User: The target is the sulfurtransferase TusA: MSDGFVPKSFHYDLKGLKCPLPALKTGKRLAELAPGSLLTVETTDPLAVIDIPHLCQQDGHRLIESEKTESGHRFVIARS

The starting nanobody, numbered sequentially along its chain, is: QLQLQESGPGLVKPSETLSLTCTVSGGSSSSNIIVLGWIRQPPGKGLEWIGHIVGSVYPDYNPSLENRVTISVDTSKNQFSLKLSSVTAADTAVYYCARARISFNTLKTSDVRGQGTLVTVSS

A model of the two together, with the target as the first chain:
């Protein structure tokens, strides 16, 4: 019962990839996950801060966090 | 260092709303996903997940309770709450608040649970 308290969480390293790949790969990965799963995506492409939030809005996923990192950005997304 | 404390009435009448608050003190995190939530244990039974909220913005509830449950966060007071409407004797339980942290890099989790507070539903 307490096992359901912490959602399943996954990491996806998309550093070095450029538009349109970070958004396309993020969307594909999210579709493979069960609803309620969390996906942390790391990117370096400067366009990801536009493309990833747009993907989440289009597909109905919840963007929980967007944070600048040393080399780009990290996004936390809940699969809806 | 991190502490959670449940507060709220210990006795609730049938058909009314159970309302609890969890106060979070100590601890801080900038490198983790934060999950806040509520668990309960009816007398003589196992632990039951009620629901949680991820990143203070994404609630997810146990399907058996979702029509009656709301979890809310007040970040200004370091508090989060549980409201469970239309209670019956089946809702009598020890209620625990809990916080989990999930590391971005390793996906390892750590969690802390409050002491628990007994809520009795009775006329």
């Amino acid at each position: 019962m307490s096992d359901g308290f912490v959602p399943k969480s996954f990491h996806y390293d998309l550093k070095g990839l450029k538009c349109p790949l970070p958004a396309l790969k993020t969307g594909k990965r999210l579709a493979e996950l069960a609803p309620g799963s969390l996906l942390t995506v790391e990117t370096t492409d400067p366009l990801a801060v536009i493309d990833i939030p747009h993907l989440c809005q289009q597909d109905g996923h919840r963007l929980i966090e967007s944070e600048k990192t040393e080399s780009g950005h990290r996004f936390v997304i809940a699969r809806s | 260092q991190l502490q959670l404390q449940e507060s709220g009435p210990g006795l609730v009448k049938p058909s009314e709303t159970l309302s609890l608050t969890c106060t979070v003190s100590g601890g801080s995190s900038s490198s983790n996903i934060i999950v806040l939530g509520w668990i309960r244990q009816p007398p003589g039974k196992g632990l039951e997940w009620i629901g949680h909220i991820v990143g203070s913005v994404y609630p997810d509830y146990n399907p058996s309770l979702e029509n009656r449950v709301t979890i809310s966060v007040d970040t200004s007071k370091n508090q989060f709450s549980l409201k469970l409407s239309s209670v019956t004797a089946a809702d009598t339980a020890v209620y625990y608040c809990a916080r989990a942290r999930i590391s971005f890099n390793t996906l390892k989790t750590s969690d802390v649970r409050g002491q628990g507070t007994l809520v009795t539903v009775s006329s």

Advisor: Every structure and outcome here reflects a computed view of the interface rather than a laboratory measurement.

User: Imagine a candidate that differs from the start only by Asn105 to Leu. How does its affinity compare?

Advisor: Predicted affinity is higher, making this the incumbent, the design to beat. In the binder's CDR3 loop, Asn105 grazes target Glu42, whereas leucine brushes target His11. Such faint contacts do not explain the gain.

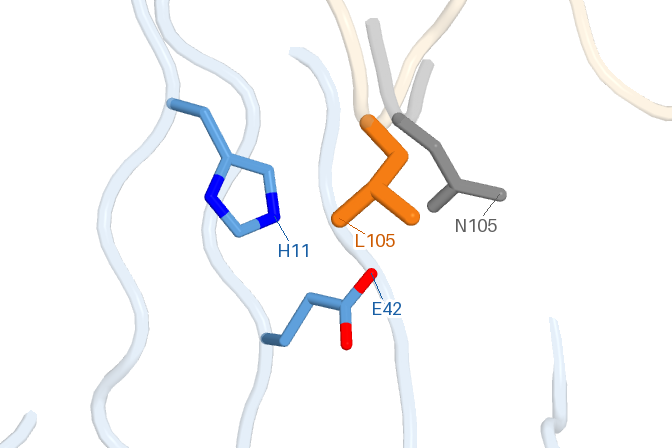
Asn105 to Leu near target His11 and Glu42, with the old side chain gray, the new one orange and target residues blue. Here and below, any dashes link polar atoms that lie close in one sampled model; only those that persist from model to model count as bonds in the text.

User: I'm tempted to drop Phe104 to Ser with Leu105 to Arg. Would I miss a better binder?

Advisor: No, predicted binding declines sharply. In CDR3, Phe104 rests against target Thr40, Arg74 and Val76. Serine only skims the surface, and Arg105 finds no lasting partner. Losing the ring's broad contact is a plausible cause, though either substitution could contribute.

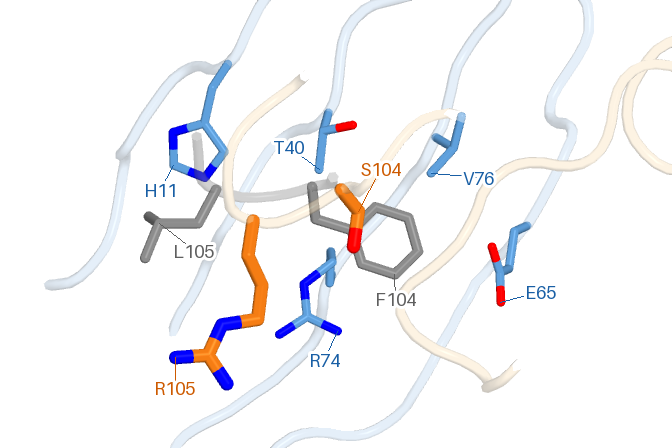
Phe104 to Ser and Leu105 to Arg, with target His11, Thr40, Arg74 and Val76.

User: Quick sanity check on Phe104 to Lys: gain, loss, or wash?

Advisor: A large predicted loss. The ring's packing against target Thr40, Arg74 and Val76 gives way to a complex with no reliable arrangement. In this background, a flexible, charged chain apparently cannot replace the aromatic ring.

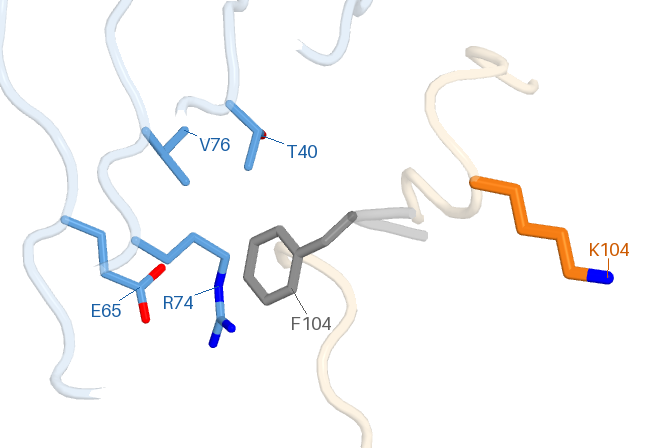
Phe104 to Lys, overlaid on the incumbent's pose, with target Thr40, Glu65, Arg74 and Val76.

User: What is your verdict on Leu36 to Phe with His52 to Ser: help, hindrance, or neither?

Advisor: A major hindrance to predicted binding. Leu36 in CDR1 only grazes target Phe5, but His52 in CDR2 hydrogen-bonds to that residue's backbone and nestles against it and target Pro7. The candidate cannot be placed confidently. Serine may be too short to do both jobs, or the added phenylalanine may crowd its neighbors.

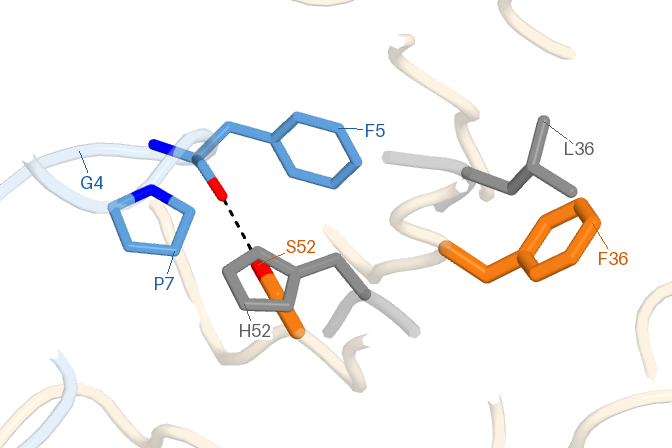
His52 to Ser and Leu36 to Phe, with target Gly4, Phe5 and Pro7.

User: Tighter or looser binding after Val57 to Trp with Ala98 to Asp?

Advisor: Much looser, as modelled. Val57 in CDR2 touches target Ile64 and hydrogen-bonds through its own backbone to target Arg62, while Ala98 in CDR3 meets target Met1 and Phe5. No dependable pose emerges afterward. Bulk at the first site or charge at the nonpolar second could be responsible.

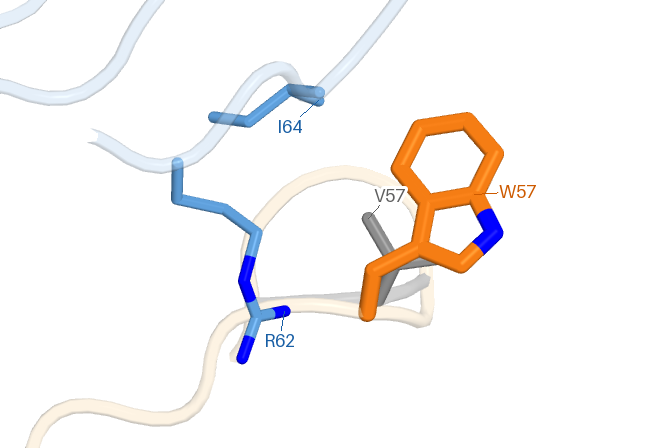
Val57 to Trp, overlaid on the incumbent's pose, with target Arg62 and Ile64.

User: Does Val57 to Thr improve recognition of the target?

Advisor: No, predicted recognition worsens greatly. Threonine loses the backbone hydrogen bond to target Arg62 and scarcely reaches Ile64. Binder Tyr58 also loses target Ile64 and Ala78, and binder Ala100 loses target Phe5. Threonine is shaped like valine but replaces a methyl with a hydroxyl, which suggests this spot needs a nonpolar surface as well as a fit.

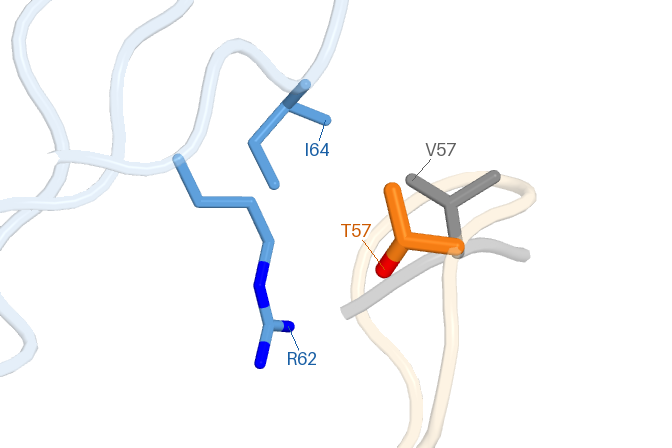
Val57 to Thr beside target Arg62 and Ile64.

User: Imagine the incumbent with Tyr58 to Phe and Leu105 to Arg. How does affinity compare?

Advisor: It is predicted to be far lower. Tyr58 in CDR2 lies against target Arg62, Ile64 and Ala78, and Leu105 brushes target His11; the candidate has no trustworthy placement. The tyrosine hydroxyl may matter, but Arg105 appears in another poor candidate too, so the blame cannot be assigned.

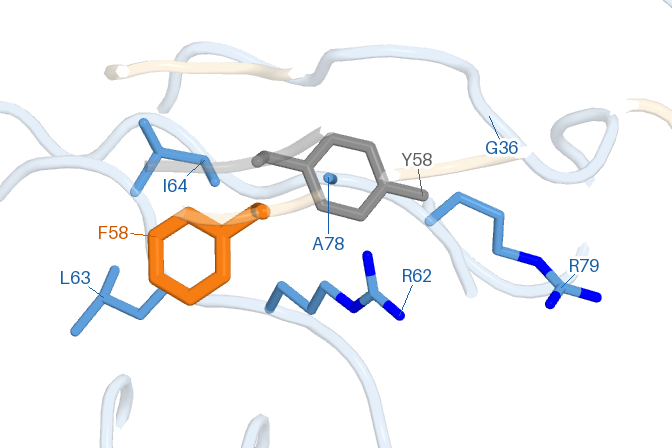
Tyr58 to Phe among target Gly36, Arg62, Ile64 and Ala78.

User: I'm tempted to drop Gly55 to Asn. Would I miss a better binder?

Advisor: Yes, keep it; predicted binding improves, and Asn55 joins Leu105 in the incumbent. Glycine at this CDR2 position hardly meets target Ile64. Asparagine settles against it and hydrogen-bonds to target Glu65. Its amide suits that acidic partner, and the additions appear to outweigh binder Val54 losing contact with target Leu38.

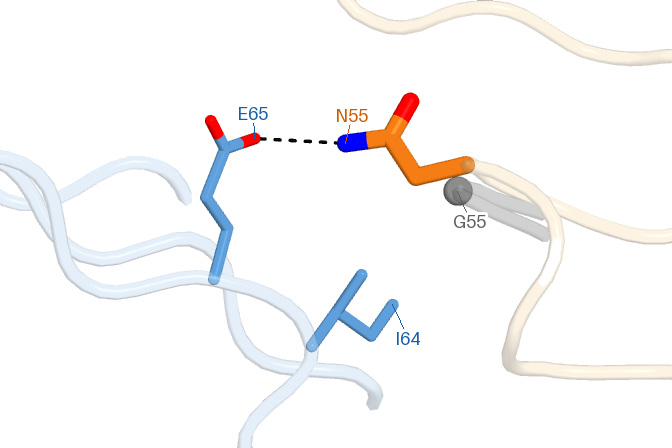
Gly55 to Asn beside target Ile64 and Glu65.

User: Quick check on Ala98 to Pro: gain, loss, or wash?

Advisor: A heavy predicted loss. Alanine tucks against target Met1 and Phe5, while the proline candidate finds no convincing pose. Proline restricts the backbone and lacks an amide hydrogen, so it may distort the base of CDR3.

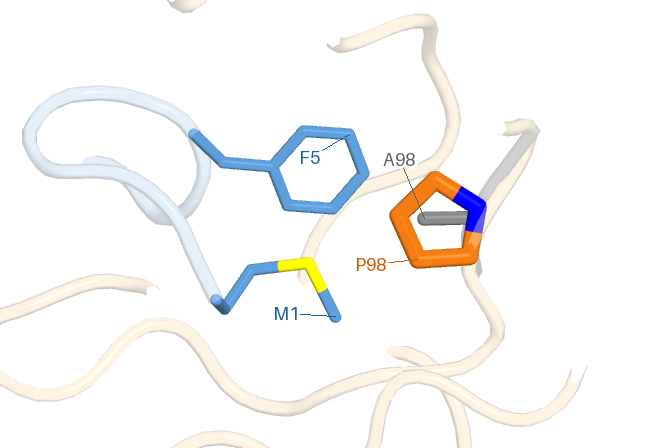
Ala98 to Pro, overlaid on the incumbent's pose, with target Met1 and Phe5.

User: Your verdict on Phe104 to Lys, now with Asn55 present: help, hindrance, or neither?

Advisor: Again a severe hindrance in the prediction. Phenylalanine covers target Thr40, Arg74 and Val76, and with lysine the binder's placement becomes uncertain. Asn55 evidently does not compensate.

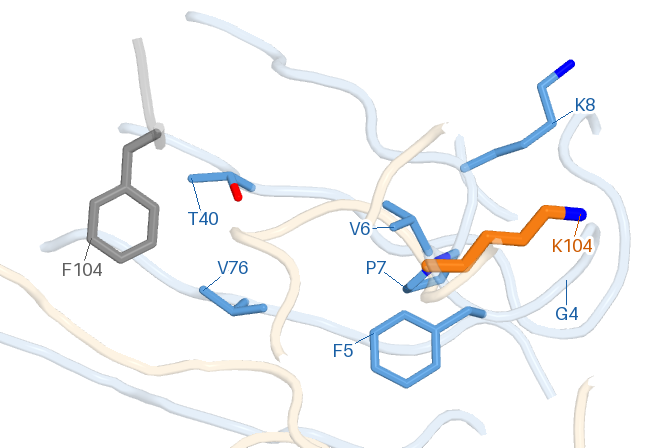
Phe104 to Lys, overlaid on the incumbent's pose, with target Gly4 through Lys8, Thr40 and Val76.

User: Tighter or looser after Tyr58 to Glu?

Advisor: Far looser, by prediction. Tyrosine spans target Arg62, Ile64 and Ala78, whereas glutamate yields no settled complex. An acid could in principle pair with the arginine, but it probably cannot replace a ring covering the two nonpolar residues.

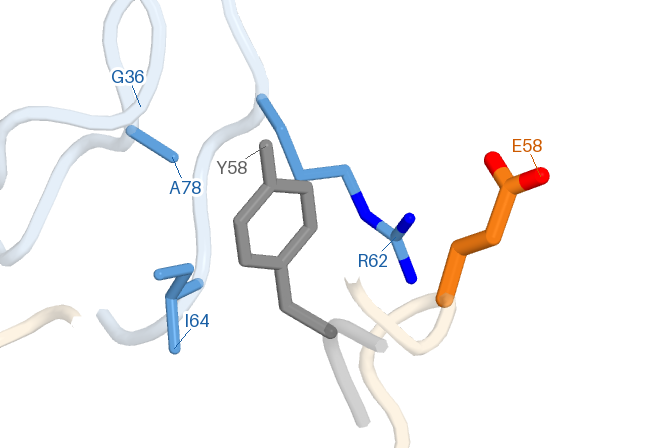
Tyr58 to Glu, overlaid on the incumbent's pose, with target Arg62, Ile64 and Ala78.

User: Does Val35 to Asp with Phe104 to Tyr improve recognition?

Advisor: No, computed recognition is much worse. Val35 in CDR1 sits against target Phe5 and Pro7, and Phe104 against target Thr40, Arg74 and Val76. Neither replacement can be positioned reliably. Burying aspartate against nonpolar rings seems the likelier problem, but the tyrosine is not assessed separately.

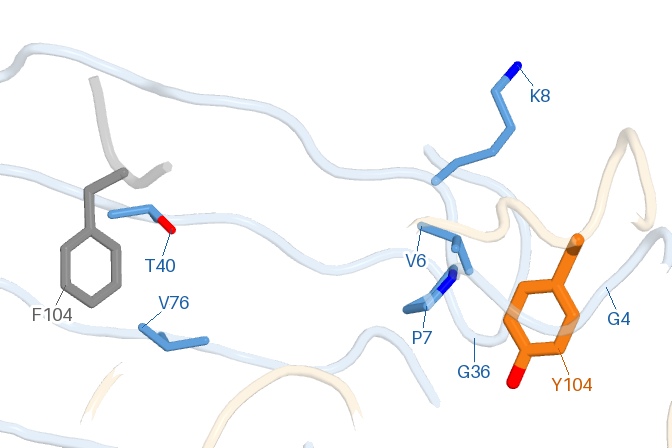
Phe104 to Tyr, overlaid on the incumbent's pose, with target residues including Pro7, Thr40 and Val76.

User: Imagine changing only Ile102 to Thr. How does affinity compare with the incumbent's?

Advisor: Expected affinity is far lower. Ile102 in CDR3 lies along target Val6, Pro7 and Ser9, and threonine leaves the binding arrangement unresolved. A smaller, more polar side chain probably covers this largely nonpolar stretch poorly.

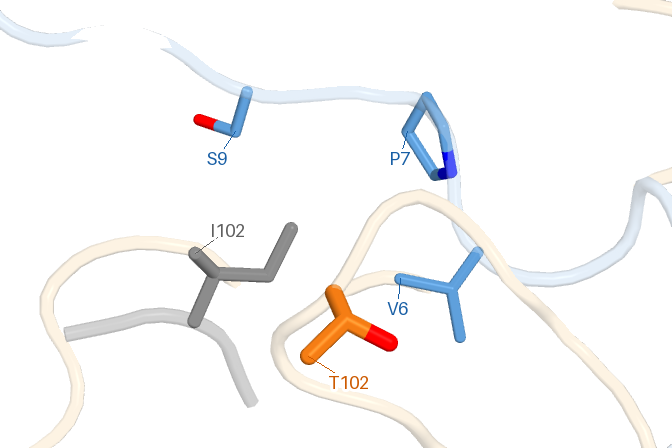
Ile102 to Thr, overlaid on the incumbent's pose, with target Val6, Pro7 and Ser9.

User: I'm tempted to drop Gly37 to Tyr with Phe104 to His. Would I miss a better binder?

Advisor: No, predicted binding is about the same, so the incumbent stays. In CDR1, Gly37 just reaches target Phe5, while tyrosine presses against Phe5 and Val6. His104 keeps target Thr40 and Arg74, loses Val76 and hydrogen-bonds to Glu65.

Elsewhere, binder Leu47 gains contact with target Phe5, and binder Trp49 hydrogen-bonds to that residue's backbone. However, binder Ile33, Val35 and Trp49 lose their packing against target Leu38, Phe5 and Gly4, respectively. The gains and losses may cancel.

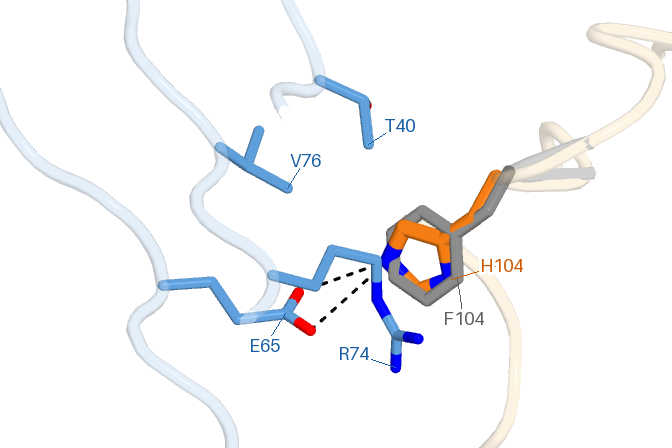
Phe104 to His among target Thr40, Glu65, Arg74 and Val76.

User: Quick check on Val35 to Ile with Tyr58 to Lys: gain, loss, or wash?

Advisor: A large modelled loss. Ile35 retains valine's contacts with target Phe5 and Pro7, but Lys58 keeps only target Arg62, giving up Ile64 and Ala78. The binder shifts, breaking its Val57 backbone bond to target Arg62 and separating its Ala98 and Ile102 from target Met1 and Val6. Trading a ring for a positive charge beside arginine looks the likelier cause, though the larger Ile35 could contribute.

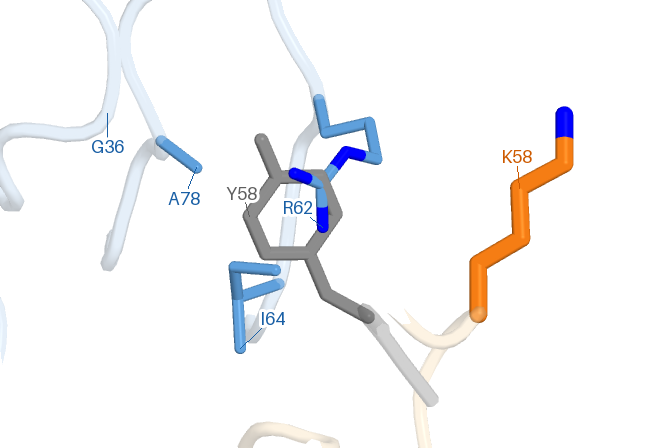
Tyr58 to Lys among target Gly36, Arg62, Ile64 and Ala78.

User: Your verdict on Phe104 to Lys with Asp111 to Val: help, hindrance, or neither?

Advisor: A help to predicted binding, and both CDR3 substitutions enter the incumbent. Lys104 gives up target Thr40 but retains Arg74 and Val76, and forms salt bridges with target Glu65 and Glu67. Val111 contacts target Met1, as aspartate does. Binder Arg113 gains contact with that methionine while binder Ala98 loses it, and binder His52 adds a hydrogen bond to the backbone of target Gly4.

Because Lys104 alone fares badly in the same background, Val111 makes the difference. A nonpolar neighbor may suit the methionine and steady a pose in which lysine reaches the glutamates. Whether Val111 helps without the lysine is unknown.

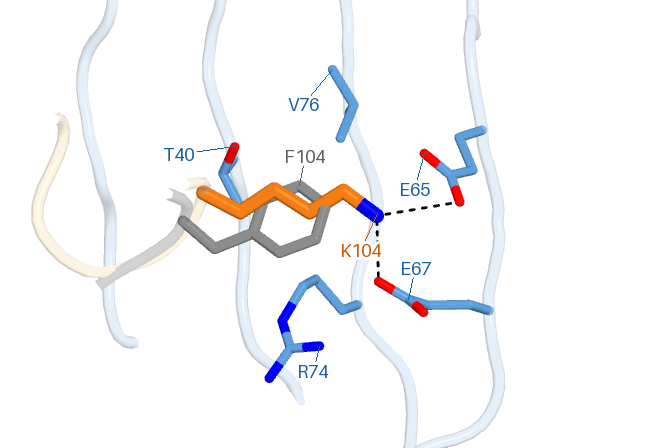
Phe104 to Lys among target Thr40, Glu65, Glu67, Arg74 and Val76.

User: Which candidate ranks best overall?

Advisor: The one combining Gly55 to Asn, Phe104 to Lys, Asn105 to Leu and Asp111 to Val. It has a confidently modelled interface and is predicted to bind far better than the start: QLQLQESGPGLVKPSETLSLTCTVSGGSSSSNIIVLGWIRQPPGKGLEWIGHIVNSVYPDYNPSLENRVTISVDTSKNQFSLKLSSVTAADTAVYYCARARISKLTLKTSVVRGQGTLVTVSS

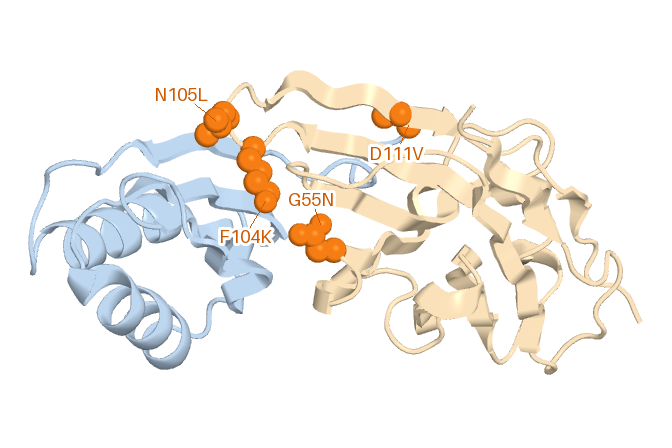
The whole final complex, with the target pale blue, the binder pale orange and side chains that differ from the start as orange spheres.

User: What does this target want from a binder?

Advisor: The predictions favor a mostly nonpolar cradle for the target's N-terminal loop. Binder Val35, Ile39, Trp49, Ala98 and Ile102 gather around target Phe5 and Pro7, with binder His52 supplying hydrogen bonds to the loop's backbone.

Along the target's strands, they favor compact, nonpolar Val57 and aromatic Tyr58 on the binder facing target Arg62 and Ile64, plus a hydrogen-bond donor, Asn55, for target Glu65. Binder Ile33 and Leu107 add nonpolar packing. Binder position 104 suits phenylalanine, or lysine reaching target Glu65 and Glu67 when Val111 accompanies it. Leucine is preferred at 105 for unclear reasons.

On the binder, the predictions argue against threonine at 57 or 102, glutamate at 58, proline at 98 and Lys104 without Val111. Lysine at 58, aspartate at 35 or 98, serine at 52 or 104 and arginine at 105 also look risky, though each is seen only alongside another substitution.